# A nanobody against the divalent-cation tolerance protein CutA

The nanobody covers a largely helical surface of bacterial CutA, where small and aliphatic side chains lie among glutamines and charged residues. Every structure and outcome described here is computed, with no binding measurements behind it.

Target sequence: MTPVIVLVTASSLDEARAIAQGVLEAKLAACANIVPGLESHYWWQGKLETAAEFLLLIKSSREQFDALSILVKQLHSYECPEIVALAPEAVEASYLKWWRDEVTSGS

Starting nanobody: DVQLVESGGGVVQPGGSLRLSCVASGYAFSDLIMGWYRQAPGKEREKVAHIFSSGYAEYADSAKGRFTISRDESKNTVYLQMNSLRPEDTAAYYCRAIPLYGPDTYWGQGTLVTVSS

Numbering is sequential along each chain, with no antibody scheme applied. Initially, the nanobody's CDR2 lies along the target helix bearing Arg17, Ala18, Gln21 and Glu25, while CDR3 reaches target Ala26 and, on a second helix, Ile70 and Gln74. Ile33 of CDR1 rests on target Leu75. All substitutions are in the nanobody, and each mutant is compared with the parent, the best design up to that point.

## F52L + Y56I + Y101Q

F52L + Y56I + Y101Q is predicted to weaken binding greatly. In CDR2, Leu52 loses the phenylalanine's contacts with target Gly22 and Leu75, and Ile56 keeps target Gln21 but not Arg17. Gln101 in CDR3 only grazes target Ala26, and Ser54 loses its hydrogen bond to target Gln21. Removing three rings probably leaves the surface poorly covered.

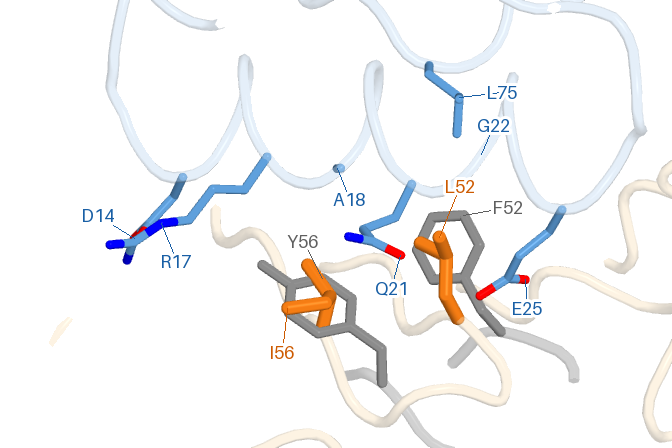
F52L and Y56I near target Arg17, Ala18, Gln21, Gly22, Glu25 and Leu75, with old side chains gray, new ones orange and target residues blue. Each close-up shows one of several predicted models, with close polar atoms joined by dashes; the text counts only contacts that most of the models share.

## Y56F + P99E + T105S

With Y56F + P99E + T105S, predicted binding is improved. Phe56 adds target Ala18, a good nonpolar partner, to the tyrosine's contacts with Arg17 and Gln21. In CDR3, Ser105 forms a hydrogen bond to target Gln74, while position 99 still only brushes target Leu71.

Elsewhere, framework Lys47 gains a salt bridge to target Glu15, His50 packs against target Leu75, and Glu58 reaches target Asp14, although Ser53 loses its hydrogen bond to target Glu25. The substitutions cannot be credited separately, and all three pass into the new parent.

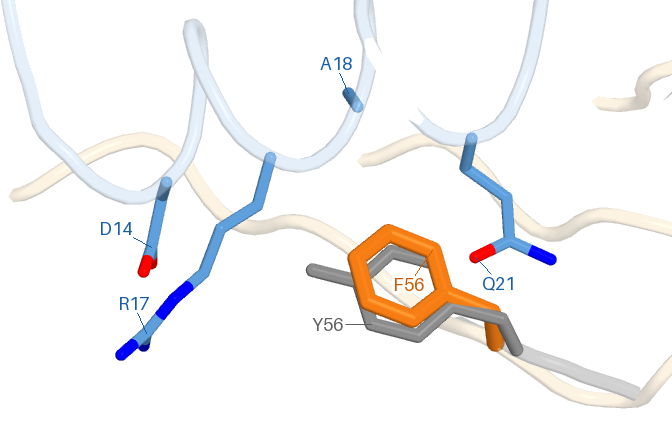
Y56F with target Asp14, Arg17, Ala18 and Gln21.

## S54R + I98V + D104L

S54R + I98V + D104L is predicted to diminish binding sharply. Arg54 could in principle pair with target Glu25, but it hardly reaches it, and the serine's hydrogen bond is gone. The Lys47 salt bridge also disappears. In CDR3, Val98 still packs on target Gln74 and position 104 stays marginal, so the lost polar contacts are the likelier cause.

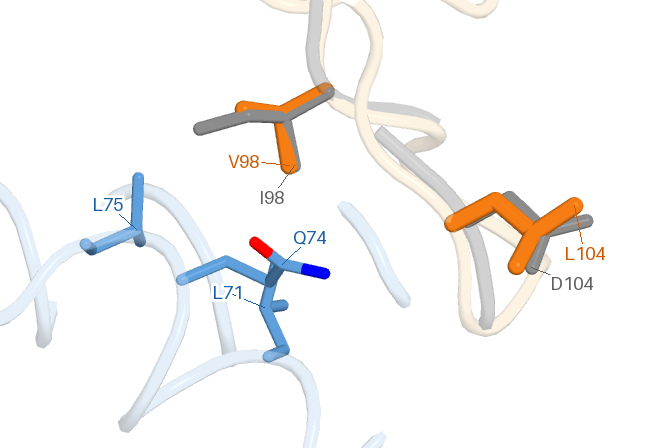
I98V and D104L with target Leu71, Gln74 and Leu75.

## I33P + Y101F + S105D

For I33P + Y101F + S105D, predicted binding is greatly reduced, and the model finds no reliable placement. In the parent, these positions touch target Leu75, Ala26 and Gln74, respectively. Proline may distort the backbone at position 33, though the new contacts are unknown.

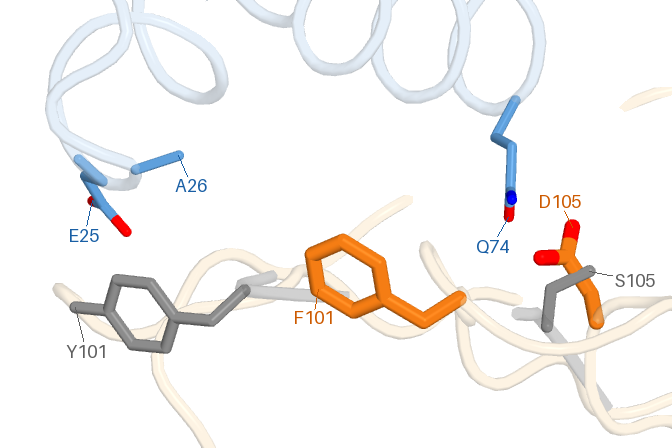
Y101F and S105D overlaid on the parent's pose, with target Glu25, Ala26 and Gln74.

## E58L + Y59F + Y101L

E58L + Y59F + Y101L is predicted to weaken binding substantially. Leu58 in CDR2 keeps target Ala18 and trades Asp14 for Arg17. Position 59 remains peripheral, and Leu101 still meets target Ala26. The Lys47 salt bridge and the His50 contact with target Leu75 both vanish, suggesting a cost beyond the substituted sites.

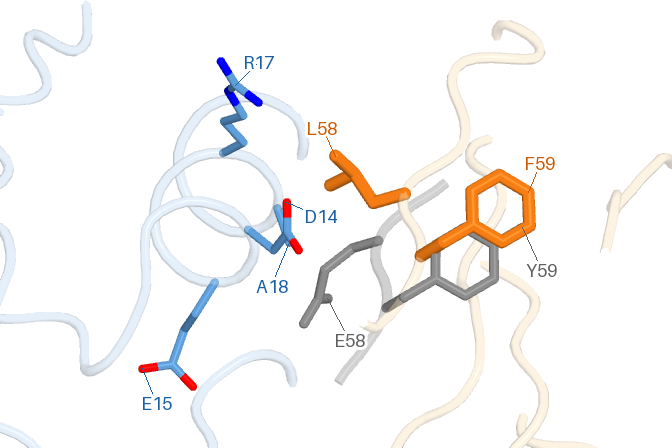
E58L and Y59F with target Asp14, Glu15, Arg17 and Ala18.

## I33S + L100R + P103K

I33S + L100R + P103K reduces predicted binding heavily and leaves the binding mode uncertain. In the parent, Ile33 covers target Leu75, Leu100 covers target Glu25 and Ala26, and Pro103 packs on target Ile70 while its backbone bonds to Gln74. Polar or charged replacements probably suit this packing poorly.

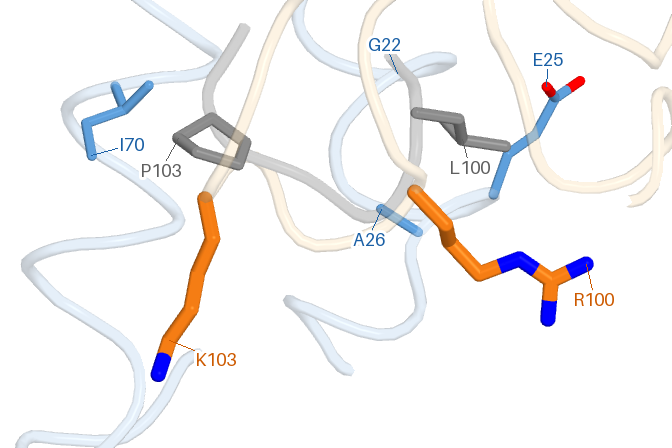
L100R and P103K with target Gly22, Glu25, Ala26 and Ile70.

## F56R + L100F + D104E

Under F56R + L100F + D104E, predicted binding falls steeply, with no dependable model of the complex. Arginine brings a positive charge to a position beside target Arg17, and phenylalanine may be too bulky for the leucine's place on target Glu25 and Ala26. Asp104 has little contact to lose.

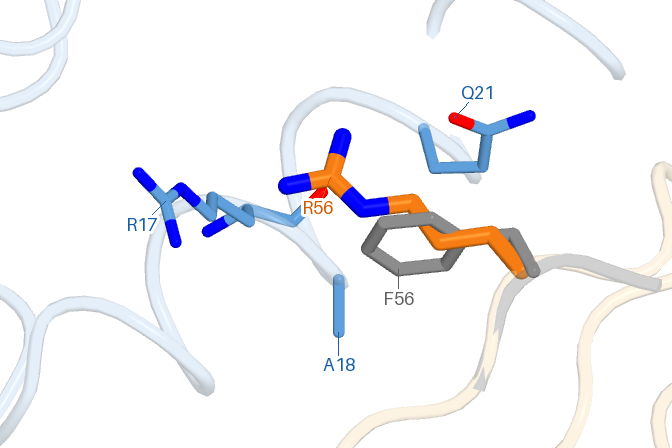
F56R overlaid on the parent's pose, with target Arg17, Ala18 and Gln21.

## F56Y + L100F + P103H

F56Y + L100F + P103H is predicted to diminish binding greatly, and its placement is unresolved. Tyr56 packs against the target in the starting design, so suspicion falls on CDR3. There, a larger ring replaces Leu100, and histidine removes the proline's backbone constraint beside target Gln74.

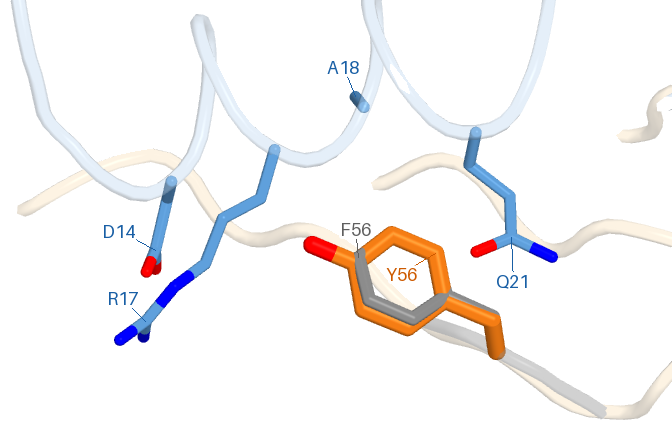
F56Y overlaid on the parent's pose, with target Asp14, Arg17, Ala18 and Gln21.

## H50G + F52T + S54R

With H50G + F52T + S54R, predicted binding is severely reduced and no trustworthy orientation emerges. These CDR2 substitutions remove two rings from target Leu75, including Phe52, which also spans target Ala18, Gln21, Gly22 and Glu25. Glycine and threonine are probably too small to fill that space, and the serine bonded to target Glu25 goes too.

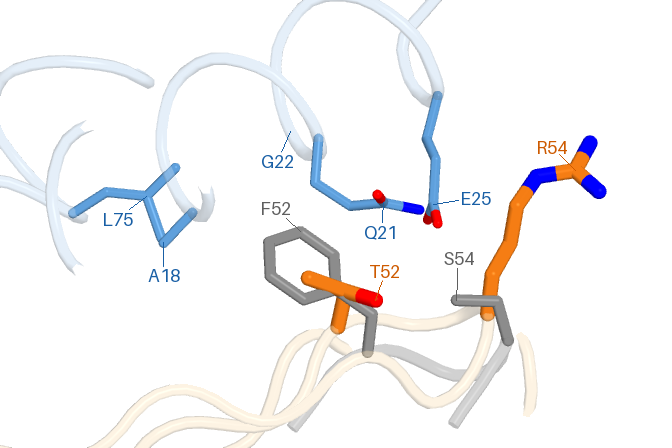
F52T and S54R overlaid on the parent's pose, with target Ala18, Gln21, Gly22, Glu25 and Leu75.

## I33M + F52Y + S54H

I33M + F52Y + S54H is predicted to weaken binding drastically, without a credible docked structure. Methionine is more flexible than the isoleucine on target Leu75, tyrosine adds a hydroxyl near target Gly22, and histidine is larger than the serine at target Glu25. This region may have little spare room.

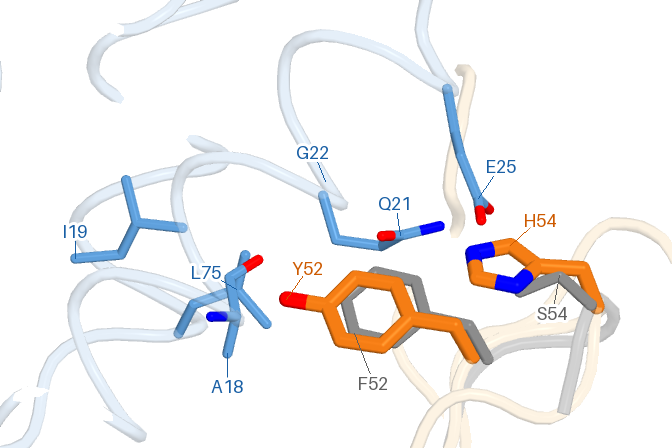
F52Y and S54H overlaid on the parent's pose, with target Ala18, Ile19, Gln21, Gly22, Glu25 and Leu75.

## F56E + I98K + S105G

F56E + I98K + S105G lowers predicted binding by a wide margin and leaves the interface undefined. Charges replace the nonpolar groups on target Ala18 and Gln74, which could make burial costly. Gly105 also lacks the hydroxyl that bonds to target Gln74.

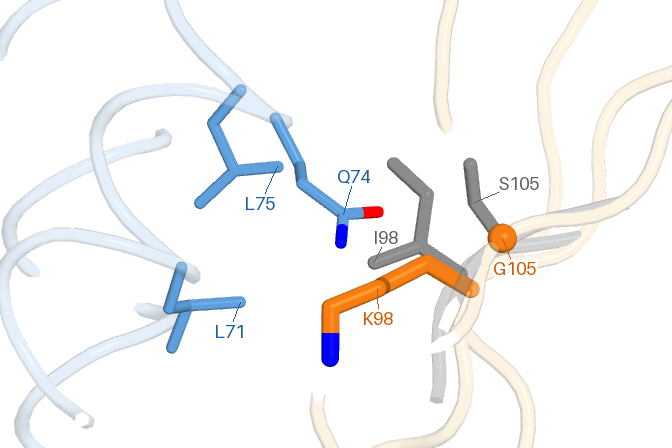
I98K and S105G overlaid on the parent's pose, with target Leu71, Gln74 and Leu75.

## S54G + Y59L + I98V

For S54G + Y59L + I98V, predicted binding is strongly reduced. Gly54 gives up the hydrogen bond to target Glu25 and makes no lasting contact, while Phe52 loses target Leu75. Leu59 stays peripheral and Val98 keeps target Gln74. The serine may help seat CDR2, although subtler harm from the other substitutions is possible.

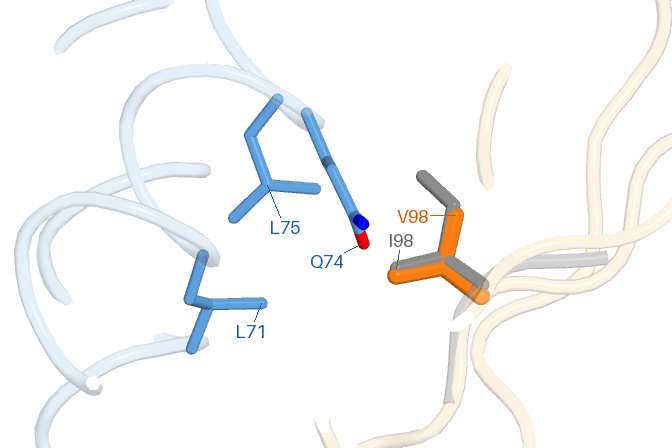
I98V with target Leu71, Gln74 and Leu75.

## Y59I + R96Y + I98Q

Y59I + R96Y + I98Q is predicted to diminish binding severely, and the nanobody cannot be placed with confidence. The parent's Arg96 donates a hydrogen bond to the backbone of target Gln74, while Ile98 packs against the same residue. Tyrosine and glutamine may reproduce neither interaction. Tyr59 only skims target Asp14.

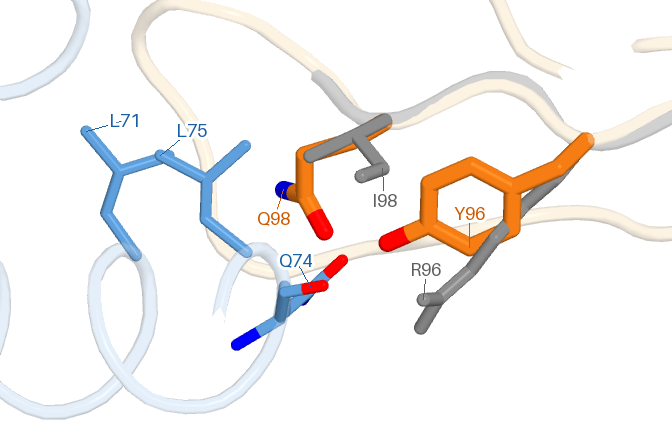
I98Q and R96Y overlaid on the parent's pose, with target Leu71, Gln74 and Leu75.

## F56R + E58L + D104E

F56R + E58L + D104E is predicted to weaken binding. Arg56 packs on and hydrogen-bonds to target Gln21 but loses Arg17 and Ala18. Leu58 touches those two in place of target Asp14 and Ala18, and Glu104 remains marginal. Ile33 and Phe52 both lose target Leu75, and the Lys47 salt bridge breaks. The new hydrogen bond apparently cannot compensate.

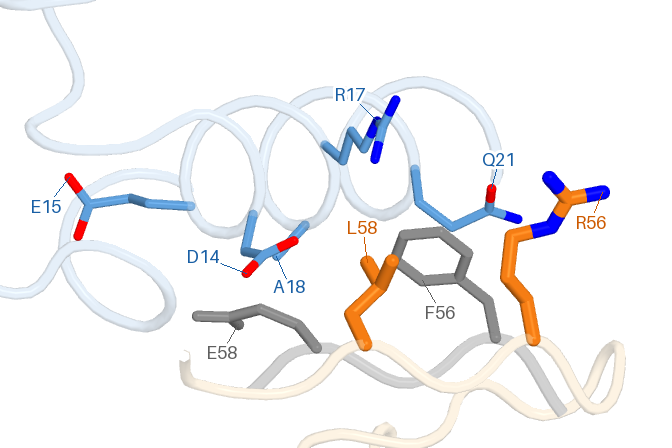
E58L and F56R with target Asp14, Glu15, Arg17, Ala18 and Gln21.

## S54Y + I98Q + L100N

With S54Y + I98Q + L100N, predicted binding drops sharply and the arrangement of the complex is in doubt. A large ring replaces the serine at target Glu25, and amides replace the aliphatic groups on target Gln74 and Ala26. Crowding and lost hydrophobic packing are both plausible causes.

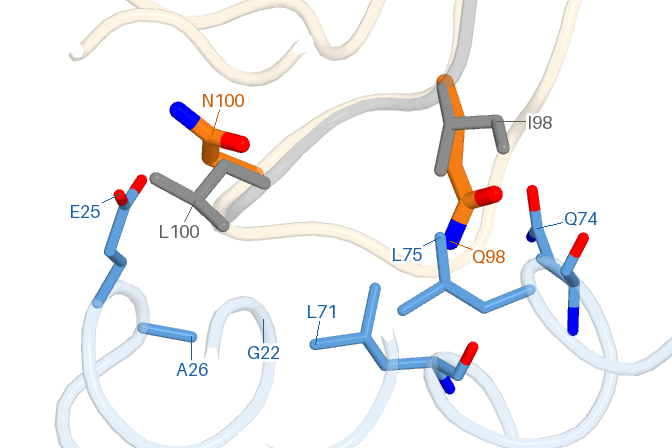
L100N and I98Q overlaid on the parent's pose, with target Gly22, Glu25, Ala26, Leu71, Gln74 and Leu75.

## I33V + F56N + D104Q

I33V + F56N + D104Q is predicted to diminish binding greatly, with no convincing placement. Valine offers less surface to target Leu75, and asparagine is unlikely to match the phenyl ring across target Arg17, Ala18 and Gln21. Position 104 lies at the edge of the parent's interface.

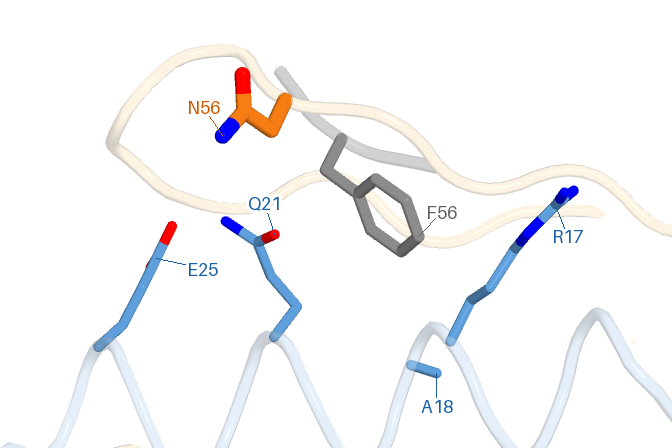
F56N with target Arg17, Ala18, Gln21 and Glu25.

## F56R + E58Y + D104E

For F56R + E58Y + D104E, predicted binding is reduced. Arg56 retains only target Gln21, while Tyr58 leaves target Asp14 and covers Arg17, Ala18 and Gln21. Glu104 stays marginal. The Tyr59 backbone gains a hydrogen bond to target Asp14, and Ser105 loses its bond to target Gln74. A ring at 58 seems not to make up for losing the one at 56.

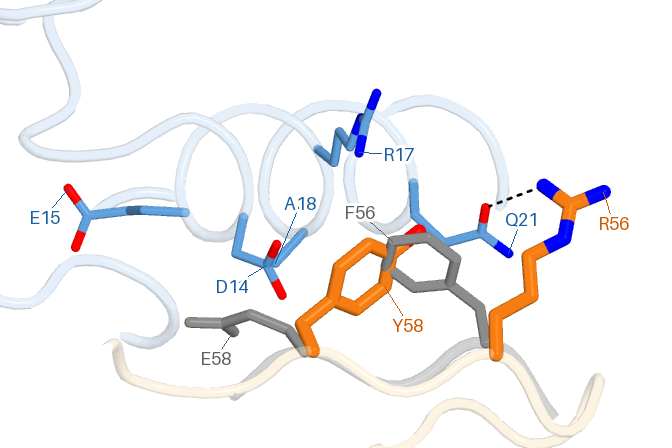
E58Y and F56R with target Asp14, Glu15, Arg17, Ala18 and Gln21.

## A28T + Y101F + D104N

A28T + Y101F + D104N is predicted to boost binding. Position 28 in CDR1 has no persistent target contact before or after, Phe101 packs on target Ala26 as the tyrosine does, and Asn104 only brushes target Gln74. Ser105 even loses its hydrogen bond, so the contacts do not explain the gain. Shedding a negative charge may help against an acidic surface. All three substitutions are carried forward.

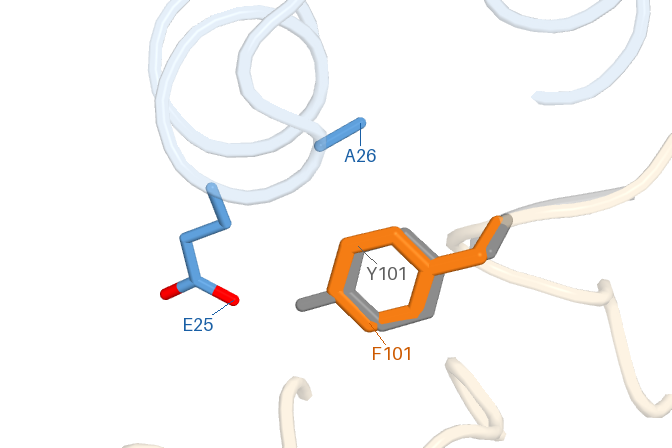
Y101F with target Glu25 and Ala26.

## F56R + E58L + N104E

F56R + E58L + N104E is predicted to weaken binding greatly. Arg56 again trades broad packing for contact and a hydrogen bond with target Gln21 alone. Leu58 shifts from target Asp14 to Arg17, keeps Ala18 and removes a negative charge near Glu15. Glu104 is peripheral.

Arg96 and Ser105 gain hydrogen bonds to target Gln74, but Phe52 loses target Leu75 and nanobody Asp61 approaches the similarly charged target Asp14. Lost packing and repulsion may outweigh the added bonds.

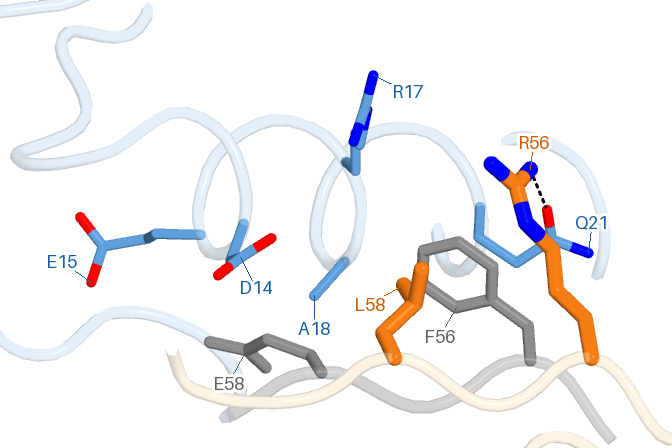
E58L and F56R with target Asp14, Glu15, Arg17, Ala18 and Gln21.

## The resulting design

The best design carries A28T + Y56F + P99E + Y101F + D104N + T105S. Its predicted binding is greatly improved over the start, and its interface is modelled with confidence.

Final nanobody: DVQLVESGGGVVQPGGSLRLSCVASGYTFSDLIMGWYRQAPGKEREKVAHIFSSGFAEYADSAKGRFTISRDESKNTVYLQMNSLRPEDTAAYYCRAIELFGPNSYWGQGTLVTVSS

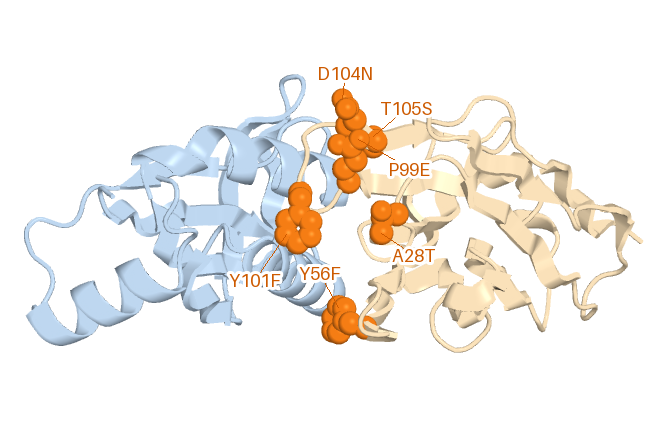
The whole final complex, with the target pale blue, the nanobody pale orange and side chains that differ from the start as orange spheres.

## What CutA wants from a binder

The predictions favor a nonpolar center, with Phe52 spanning both target helices, Ile33 and His50 joining it on target Leu75, and Phe56 over target Arg17, Ala18 and Gln21. In CDR3, they favor Ile98 against target Gln74, with Leu100 and Phe101 over target Ala26.

Polar contacts surround this center. The small Ser54 bonds to target Glu25, Arg96 and the Pro103 backbone bond to target Gln74, and framework Lys47 and Lys64 pair with target Glu15 and Asp14. Nanobody Glu44 and Glu58 remain near the like charges of target Glu79 and Glu15, but no mutant replacing Glu58 improves predicted binding.

The predictions argue against losing the rings at 52 and 56, replacing Ser54, putting polar or bulkier groups at 98 and 100, or giving up packing on target Leu75 for an extra hydrogen bond. Because substitutions always come in groups, these preferences are inferences about each position.